Engineer: The target is the COX assembly mitochondrial protein of Sarcoptes scabiei. Its site is largely helical, with hydrophobic side chains set among charged ones, and the binder is an antibody Fv.

The target sequence is: MPEVINHSDDDLLHRKGDPNDRSLRRIEVNVSIAKIVRERSKNVKCAEYKKAFHQCYLDHPLQMFFMCQKESRAFRDCVEKWFFDKNFNEECKEIYLKHRSEFRKTGIPQPIDFNT

The starting design is: VH: QVQLVQSGAEVKKPGSSVKVSCKASGGGFGRNIDGWVRQAPGQGLEWVGSVYPNYQNTNYARKFQGRVTITADKSSNIAYMELTSLRFEDTAVYYCARPPIELNFFSDNQGEVDYEVWGQGTTVTVSS VL: QSALTQPPSASGSPGQSVTISCTGTYNDVDDIDFVSWYQQHAGKVPKLMIFEVNKRPSGVPDRFSGSKSGNTASLTVSGLQAEDEADYYCSSSVIQYLEMVFGGGTKLTVL

The predicted pose of the binder on its target:
């Protein structure tokens, strides 16, 4: 026999807000979406620059501050470029909206994968 | 000390266009978001749009979409705002403004855009 | 686009304190993240007085202070002086979108 589905199961299906709402608060944009943009920029779009900087760090562990400035700057510049990219920001917004929609439907928070 | 110097006042007819320039001088290197703000007589401040010169990224307030174009020449450090199809209600003082350098996009504790440096303003009068 | 709501006017006598509010328009709590405040005297360019809710640029007197509670930011001017008579605007931005919004402004009168 299925378990009794009471008010608590309905609460899981009707989490905070409308799952189909696509409006965004400023804090959602400035904090949540911005974090998705930054982390995916670092891990996906700028992966080669990140790897080059990390390799430089491994090659110069005691002198990284002096020896790796070029690699560090290149990595930061790459991340900055993607941070302002309109299409990439829209992609990250859609990722956020999908996660928010699923949370509002199920009440179950899902982690966001910053490596895809 | 960085200064923003704007082009002179303009008198324009309805339906025409205006292009206002904003030159940064007096030092300051690095990355800057160049903002444009207008103020009609007796009214409040209204954001028009912004450009990030490094990558020529732009965004405009919804009411100006399709009529405004903001550009920047990174090598000369001059930004431009062009507003087309002018109307009487476009009569205003137009300011360029920018934050101090050092916006941090890399970490979670990024700042926000604060217009610390303002141009002197350019009066645009739309009259027939 | 989001809107920021300010009272159209505020007033106080010299030596008193006045607080000007700035409220975001969304229903959700904590819609406002960072807020800046600008002072504009008649016929002058705006001047940044407060950034990141409560920080003062160099040269701004400490009698200007900022705070935020929930979706409302506040500018407090203590020890009110005649030269504080000006228009005050709050603002908020979204850096990755290159976006800025201003409140409607508050005319502060010193009685």
């Amino acid at each position: 026999m299925p378990e009794v589905i009471n008010h608590s199961d309905d609460d899981l299906l009707h989490r905070k807000g409308d799952p189909n709402d696509r409006s965004l608060r400023r804090i959602e944009v400035n904090v949540s979406i911005a974090k998705i943009v930054r982390e995916r920029s670092k891990n996906v779009k700028c992966a080669e620059y990140k790897k080059a900087f990390h390799q430089c760090y491994l090659d110069h562990p005691l002198q990284m501050f002096f020896m790796c400035q070029k690699e560090s700057r290149a990595f930061r510049d790459c991340v900055e470029k993607w941070f302002f990219d309109k299409n990439f920001n829209e992609e990250c917004k859609e990722i956020y909206l999908k996660h928010r929609s699923e949370f509002r439907k199920t009440g179950i928070p899902q982690p966001i994968d910053f490596n895809t | 000390q960085v200064q923003l110097v704007q082009s002179g006042a303009e008198v324009k007819k309805p339906g025409s266009s205006v292009k206002v320039s904003c030159k940064a001088s007096g030092g300051g290197f690095g990355r800057n978001i160049d903002g444009w703000v207008r103020q009609a007589p007796g009214q409040g401040l209204e954001w028009v749009g912004s450009v990030y010169p490094n990558y020529q990224n732009t965004n405009y307030a919804r009411k100006f979409q399709g009529r405004v174009t903001i550009t920047a020449d990174k090598s000369s450090n001059i930004a431009y705002m062009e507003l087309t199809s002018l109307r009487f209600e476009d009569t205003a003082v137009y300011y360029c403004a920018r934050p101090p350098i050092e916006l941090n996009f890399f970490s979670d504790n990024q700042g926000e855009v604060d217009y610390e440096v303002w141009g002197q303003g350019t009066t645009v009068t739309v009259s027939s | 686009q989001s809107a920021l709501t300010q009272p159209p006017s505020a007033s106080g006598s010299p030596g008193q304190s006045v607080t000007i509010s700035c409220t975001g328009t969304y229903n959700d709590v904590d819609d406002i993240d960072f807020v800046s405040w600008y002072q504009q005297h008649a016929g002058k360019v705006p001047k940044l007085m407060i950034f990141e809710v409560n920080k003062r640029p160099s040269g701004v007197p400490d009698r200007f202070s900022g705070s935020k509670s929930g979706n409302t930011a506040s500018l407090t001017v203590s020890g009110l002086q005649a030269e504080d008579e000006a228009d005050y605007y709050c603002s908020s931005s979204v850096i990755q979108y290159l976006e800025m919004v201003f409140g409607g402004g508050t005319k502060l009168t010193v009685l």

Analyst: All structures and outcomes here are computed, and none has been checked by experiment. Numbering runs sequentially along each chain and follows no antibody scheme. Each round edits the parent, the best design so far.

Engineer: What happens with heavy-chain R31->P, Y52->H and F105->L together?

Analyst: They are predicted to be tolerated, and the parent stays. Proline gives up salt bridges to target D77 and E80, but histidine preserves the hydrogen bond to E80 and the contact with F84. Leucine still lies against target E80 and F83, exchanging F84 for V79. Those surviving contacts may be enough, though the separate effects are unknown.

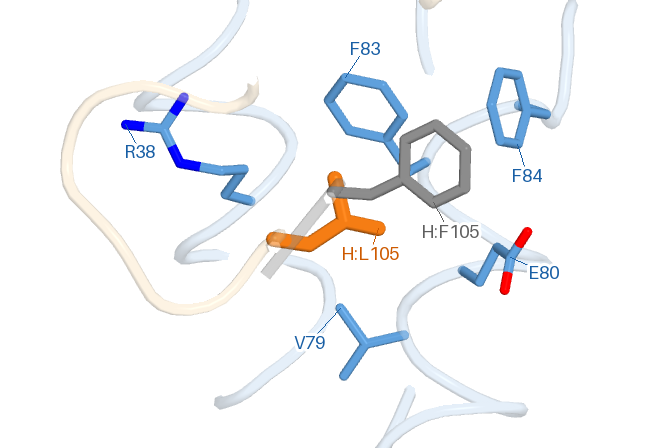
Heavy-chain F105->L, with the old side chain gray, the new one orange, and target residues including V79, E80, F83 and F84 blue. The close-ups each come from a single predicted structure, whose polar contacts are dashed; a bond that most other predictions lack is treated as absent in the text.

Engineer: And light-chain V94->K?

Analyst: The modelled interaction gets weaker, so valine stays. This CDR-L3 residue only grazes target R26, V29 and N30. Lysine presses against R26 and V29, bringing two positive charges together, and their repulsion probably outweighs the added packing.

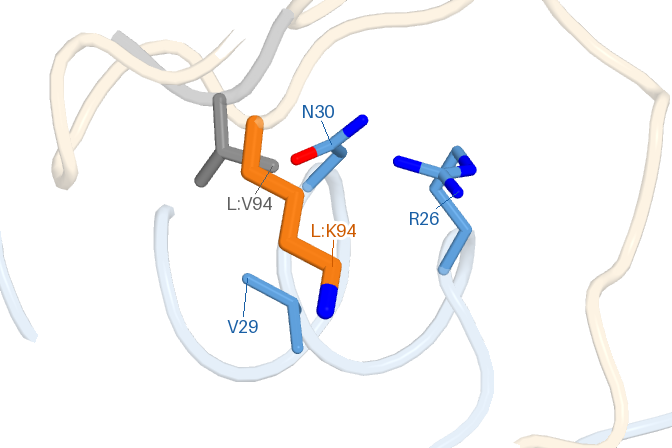
Light-chain V94->K beside target R26, V29 and N30.

Engineer: How does heavy-chain D108->S fare?

Analyst: The calculation is about neutral, and the edit is not kept. The CDR-H3 aspartate forms salt bridges with target K35 and R38, but also sits near the negative E39. Serine merely brushes R38, so losing attraction and repulsion together may roughly balance.

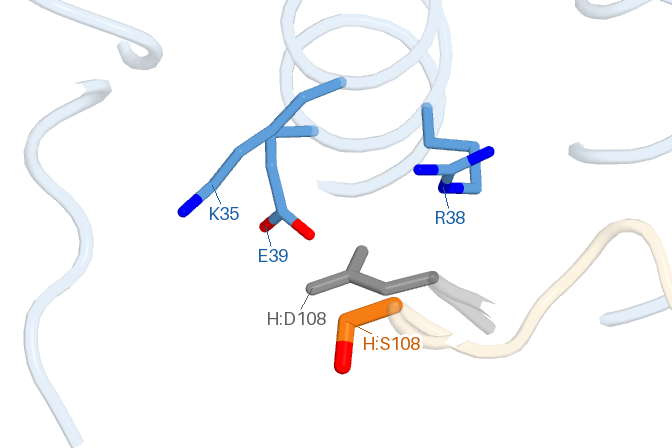
Heavy-chain D108->S with target K35, R38 and E39.

Engineer: What about its neighbor, heavy-chain S107->Q?

Analyst: It is predicted to be tolerated, leaving the parent unchanged. Both residues hydrogen-bond to target R38 through their own backbone, which likely explains why this side-chain swap matters little.

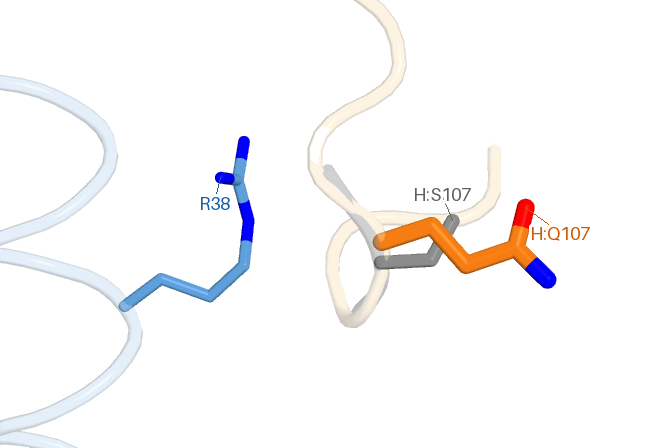
Heavy-chain S107->Q next to target R38.

Engineer: What does light-chain Q96->L do?

Analyst: It gives a better predicted binder, which becomes the parent. The CDR-L3 glutamine hydrogen-bonds to the backbone of target V29 and rests against F83 and N89. Leucine loses that bond, keeps both contacts and adds packing with target V29, I33 and V37. A nonpolar side chain appears to suit this mostly hydrophobic patch. Nearby, the backbone of light-chain I95 gains a hydrogen bond to target N30.

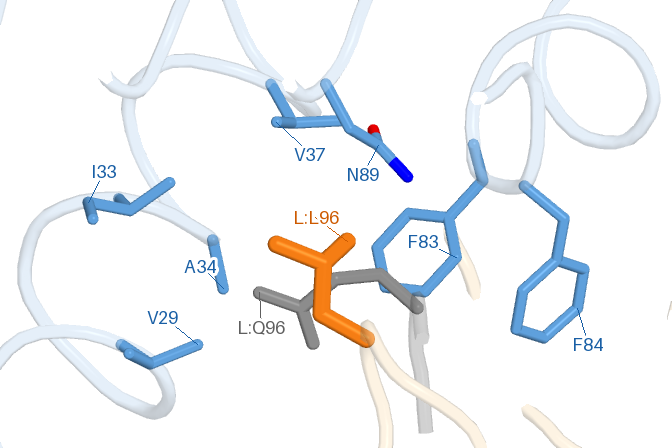
Light-chain Q96->L among target V29, I33, V37, F83 and N89.

Engineer: How about heavy-chain L103->F and N109->G with light-chain L98->R?

Analyst: The combination is strongly disfavored by the calculation and is dropped. The heavy-chain positions previously lack steady contacts; now F103 meets target F83 and G109 skims target R38. Light-chain R98 touches target F84 as leucine does, but puts a charge at a hydrophobic contact, which may be costly. Hydrogen bonds to target D77 and K42 also disappear elsewhere. No single edit can be blamed.

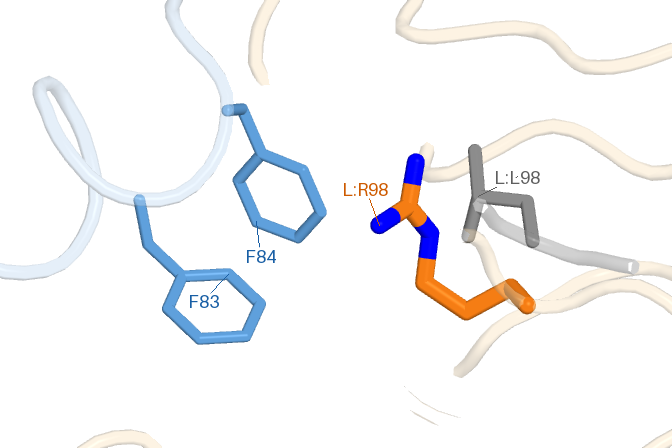
Light-chain L98->R near target F83 and F84.

Engineer: And heavy-chain N57->F with light-chain D30->E and V94->S?

Analyst: That is a far poorer predicted binder, so the parent stands. In the parent, heavy-chain N57 hydrogen-bonds to the backbone of target F84, light-chain D30 forms a salt bridge with target R25, and light-chain V94 lies against target R26 and V29. The variant cannot be placed reliably on the target, so its contacts offer no explanation.

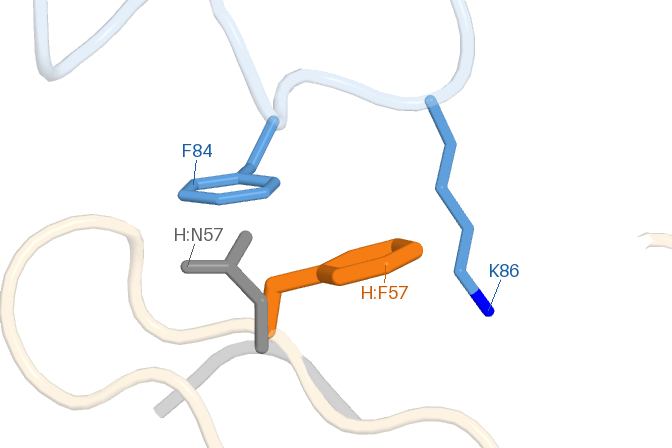
Heavy-chain N57->F, with the variant overlaid on the parent's pose, beside target F84 and K86.

Engineer: What comes of heavy-chain G111->N?

Analyst: Predicted binding is about the same, and glycine stays. It has no steady target contact, and asparagine reaches target N30 and R38 only lightly. Elsewhere, the backbone of heavy-chain F105 gains a hydrogen bond to target R38 while light-chain L96 loses target I33, possibly an even trade.

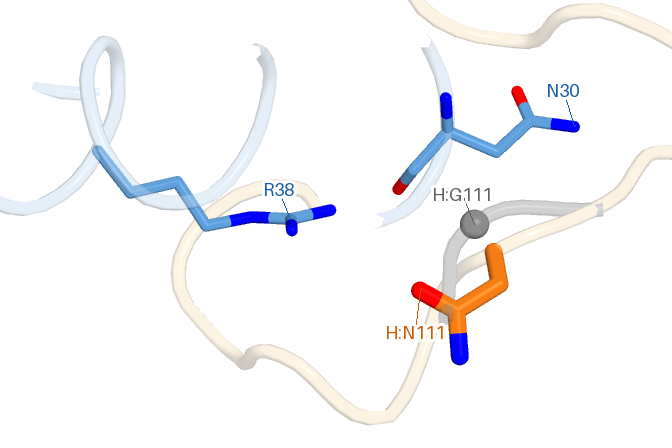
Heavy-chain G111->N with target N30 and R38.

Engineer: And light-chain S93->G?

Analyst: The edit is predicted to be tolerated but is not carried forward. Serine's backbone hydrogen-bonds to target N30, whereas glycine only grazes R26 and N30. Light-chain I95 loses its bond to N30 too, suggesting that neither bond is essential.

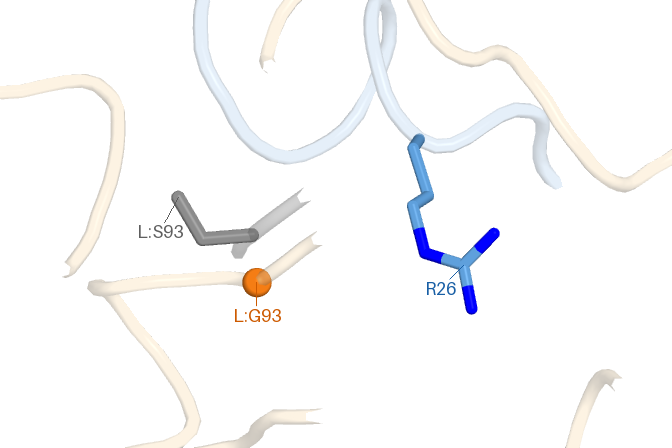
Light-chain S93->G beside target R26.

Engineer: What is the result of heavy-chain N104->G?

Analyst: It is predicted to be damaging, so asparagine remains. Neither residue contacts the target steadily, which points to an indirect effect. Glycine allows more backbone freedom and may loosen CDR-H3. That would fit heavy-chain F106 losing its contact with target V79, although light-chain contacts shift as well.

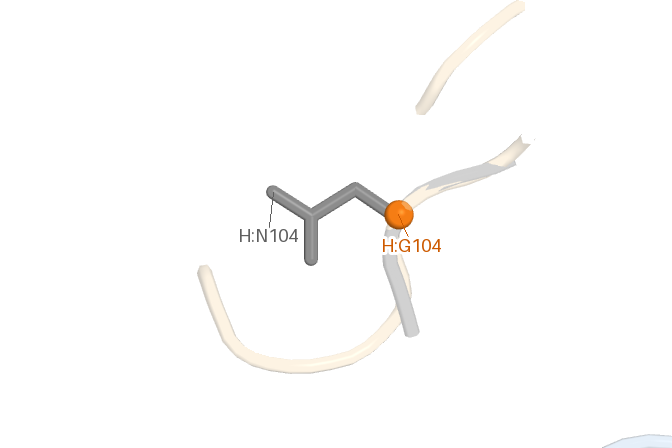
Heavy-chain N104->G, with no target residue near enough to draw.

Engineer: How does light-chain L98->F do?

Analyst: The modelled interaction gets much weaker, and leucine stays. Leucine touches target F84, while phenylalanine reaches both F83 and F84. However, heavy-chain D108 loses its salt bridge to target K35, and heavy-chain F106 its hydrogen bond to K42. Such losses are tolerated in other rounds, so they explain little alone. Together with the arginine variant, this suggests that larger side chains fit poorly here.

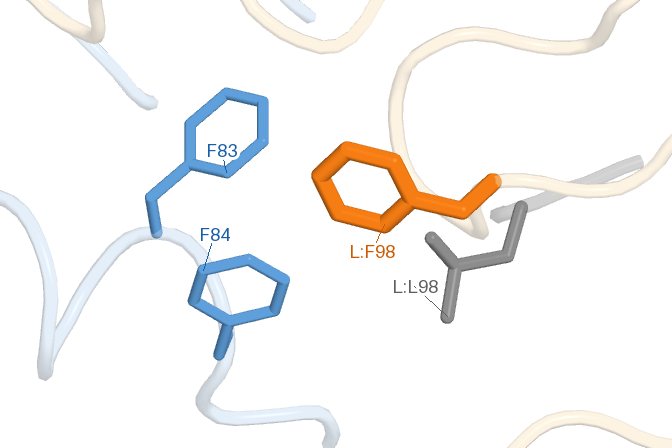
Light-chain L98->F near target F83 and F84.

Engineer: What about heavy-chain R31->S?

Analyst: The calculation disfavors it, so the parent is retained. The CDR-H1 arginine lies against target R76 and E80, forming a salt bridge with E80 despite the like charge of R76. Serine makes no steady contact. That loss plausibly matters, but proline is tolerated here alongside other edits in an earlier parent, so the cost seems to depend on context.

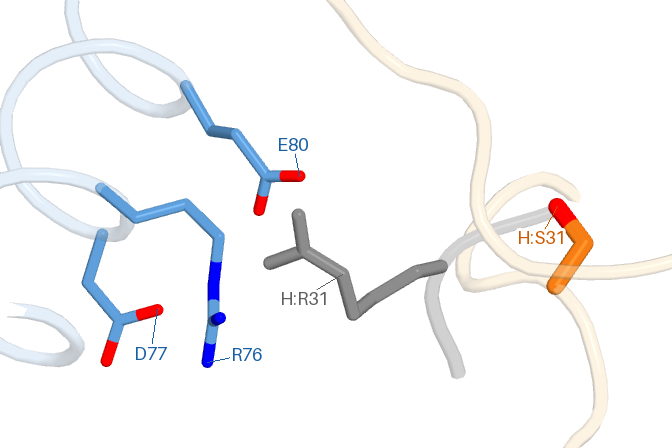
Heavy-chain R31->S with target R76, D77 and E80.

Engineer: And heavy-chain D34->F and L103->I with light-chain V29->D?

Analyst: The set is predicted to be advantageous, and all three enter the parent. Heavy-chain I103 settles against target F84, where leucine has no steady contact. Heavy-chain position 34 lacks steady target contact before and after, and light-chain position 29 loses a faint touch on target R25. The new hydrophobic contact may help, even as heavy-chain N57 and F106 lose hydrogen bonds, but no edit is isolated.

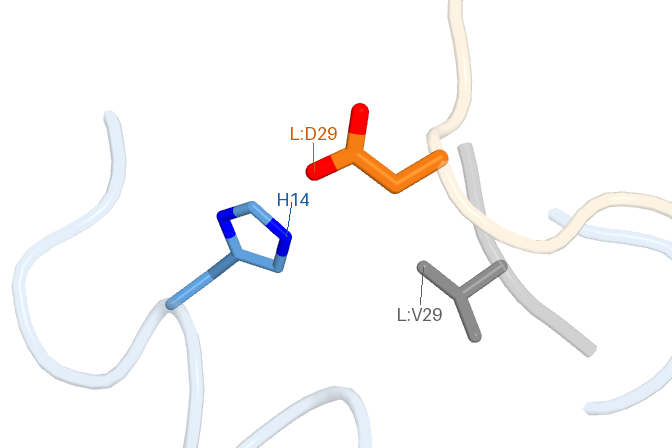
Light-chain V29->D, with the old binder overlaid on the new pose, near target H14.

Engineer: What happens with heavy-chain R31->K, Y52->A and F105->Y?

Analyst: They are predicted to be severely damaging and are discarded. Lysine keeps the salt bridges to target D77 and E80, though not the packing on E80. Tyrosine keeps phenylalanine's contacts with target E80, F83 and F84. Alanine still touches target F84 but loses the hydrogen bond and packing with E80. Heavy-chain N54 also loses its bond to E80, while Y55 gains one. Disruption around target E80 is a plausible cause, but the edits cannot be separated.

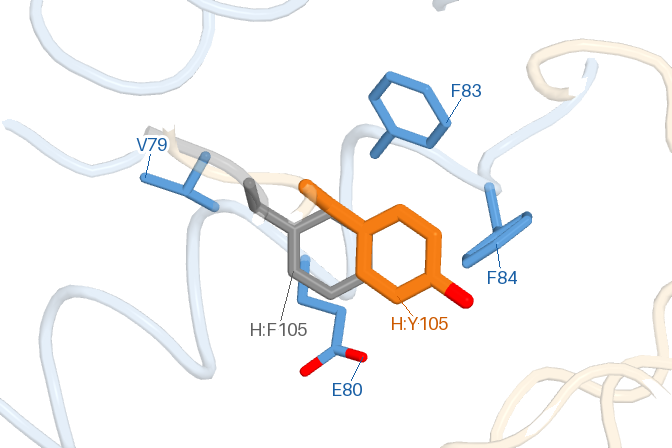
Heavy-chain F105->Y among target V79, E80, F83 and F84.

Engineer: Which design is best overall?

Analyst: The one carrying light-chain Q96->L and V29->D with heavy-chain D34->F and L103->I. It is a far better predicted binder than the start, with a confidently modelled interface.

Its sequence is: VH: QVQLVQSGAEVKKPGSSVKVSCKASGGGFGRNIFGWVRQAPGQGLEWVGSVYPNYQNTNYARKFQGRVTITADKSSNIAYMELTSLRFEDTAVYYCARPPIEINFFSDNQGEVDYEVWGQGTTVTVSS VL: QSALTQPPSASGSPGQSVTISCTGTYNDDDDIDFVSWYQQHAGKVPKLMIFEVNKRPSGVPDRFSGSKSGNTASLTVSGLQAEDEADYYCSSSVILYLEMVFGGGTKLTVL

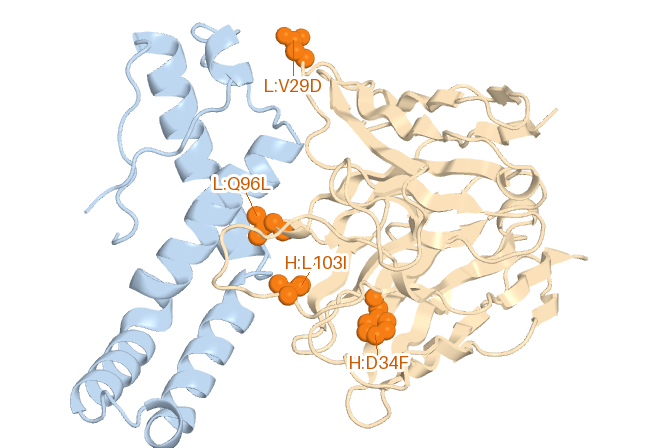
The whole final complex, with the target pale blue, the binder pale orange and side chains that differ from the start as orange spheres.

Engineer: So what does this target want from a binder?

Analyst: The predictions favor well-fitted nonpolar side chains on its hydrophobic surface. The clearest case is light-chain L96 against target V29, I33, V37 and F83. Light-chain L98 and heavy-chain I103 and F105 cover target F84, while heavy-chain F106 meets target F75 and V79.

Around target E80, they favor a positive partner and hydrogen-bond donors, supplied by heavy-chain R31, Y52 and N54. There is more latitude at heavy-chain 107, 108 and 111 and light-chain 93, at least for the replacements tried.

They disfavor lysine at light-chain 94 beside target R26, extra bulk at light-chain 98, serine at heavy-chain 31, and glycine at heavy-chain 104, which may support its loop without touching the target.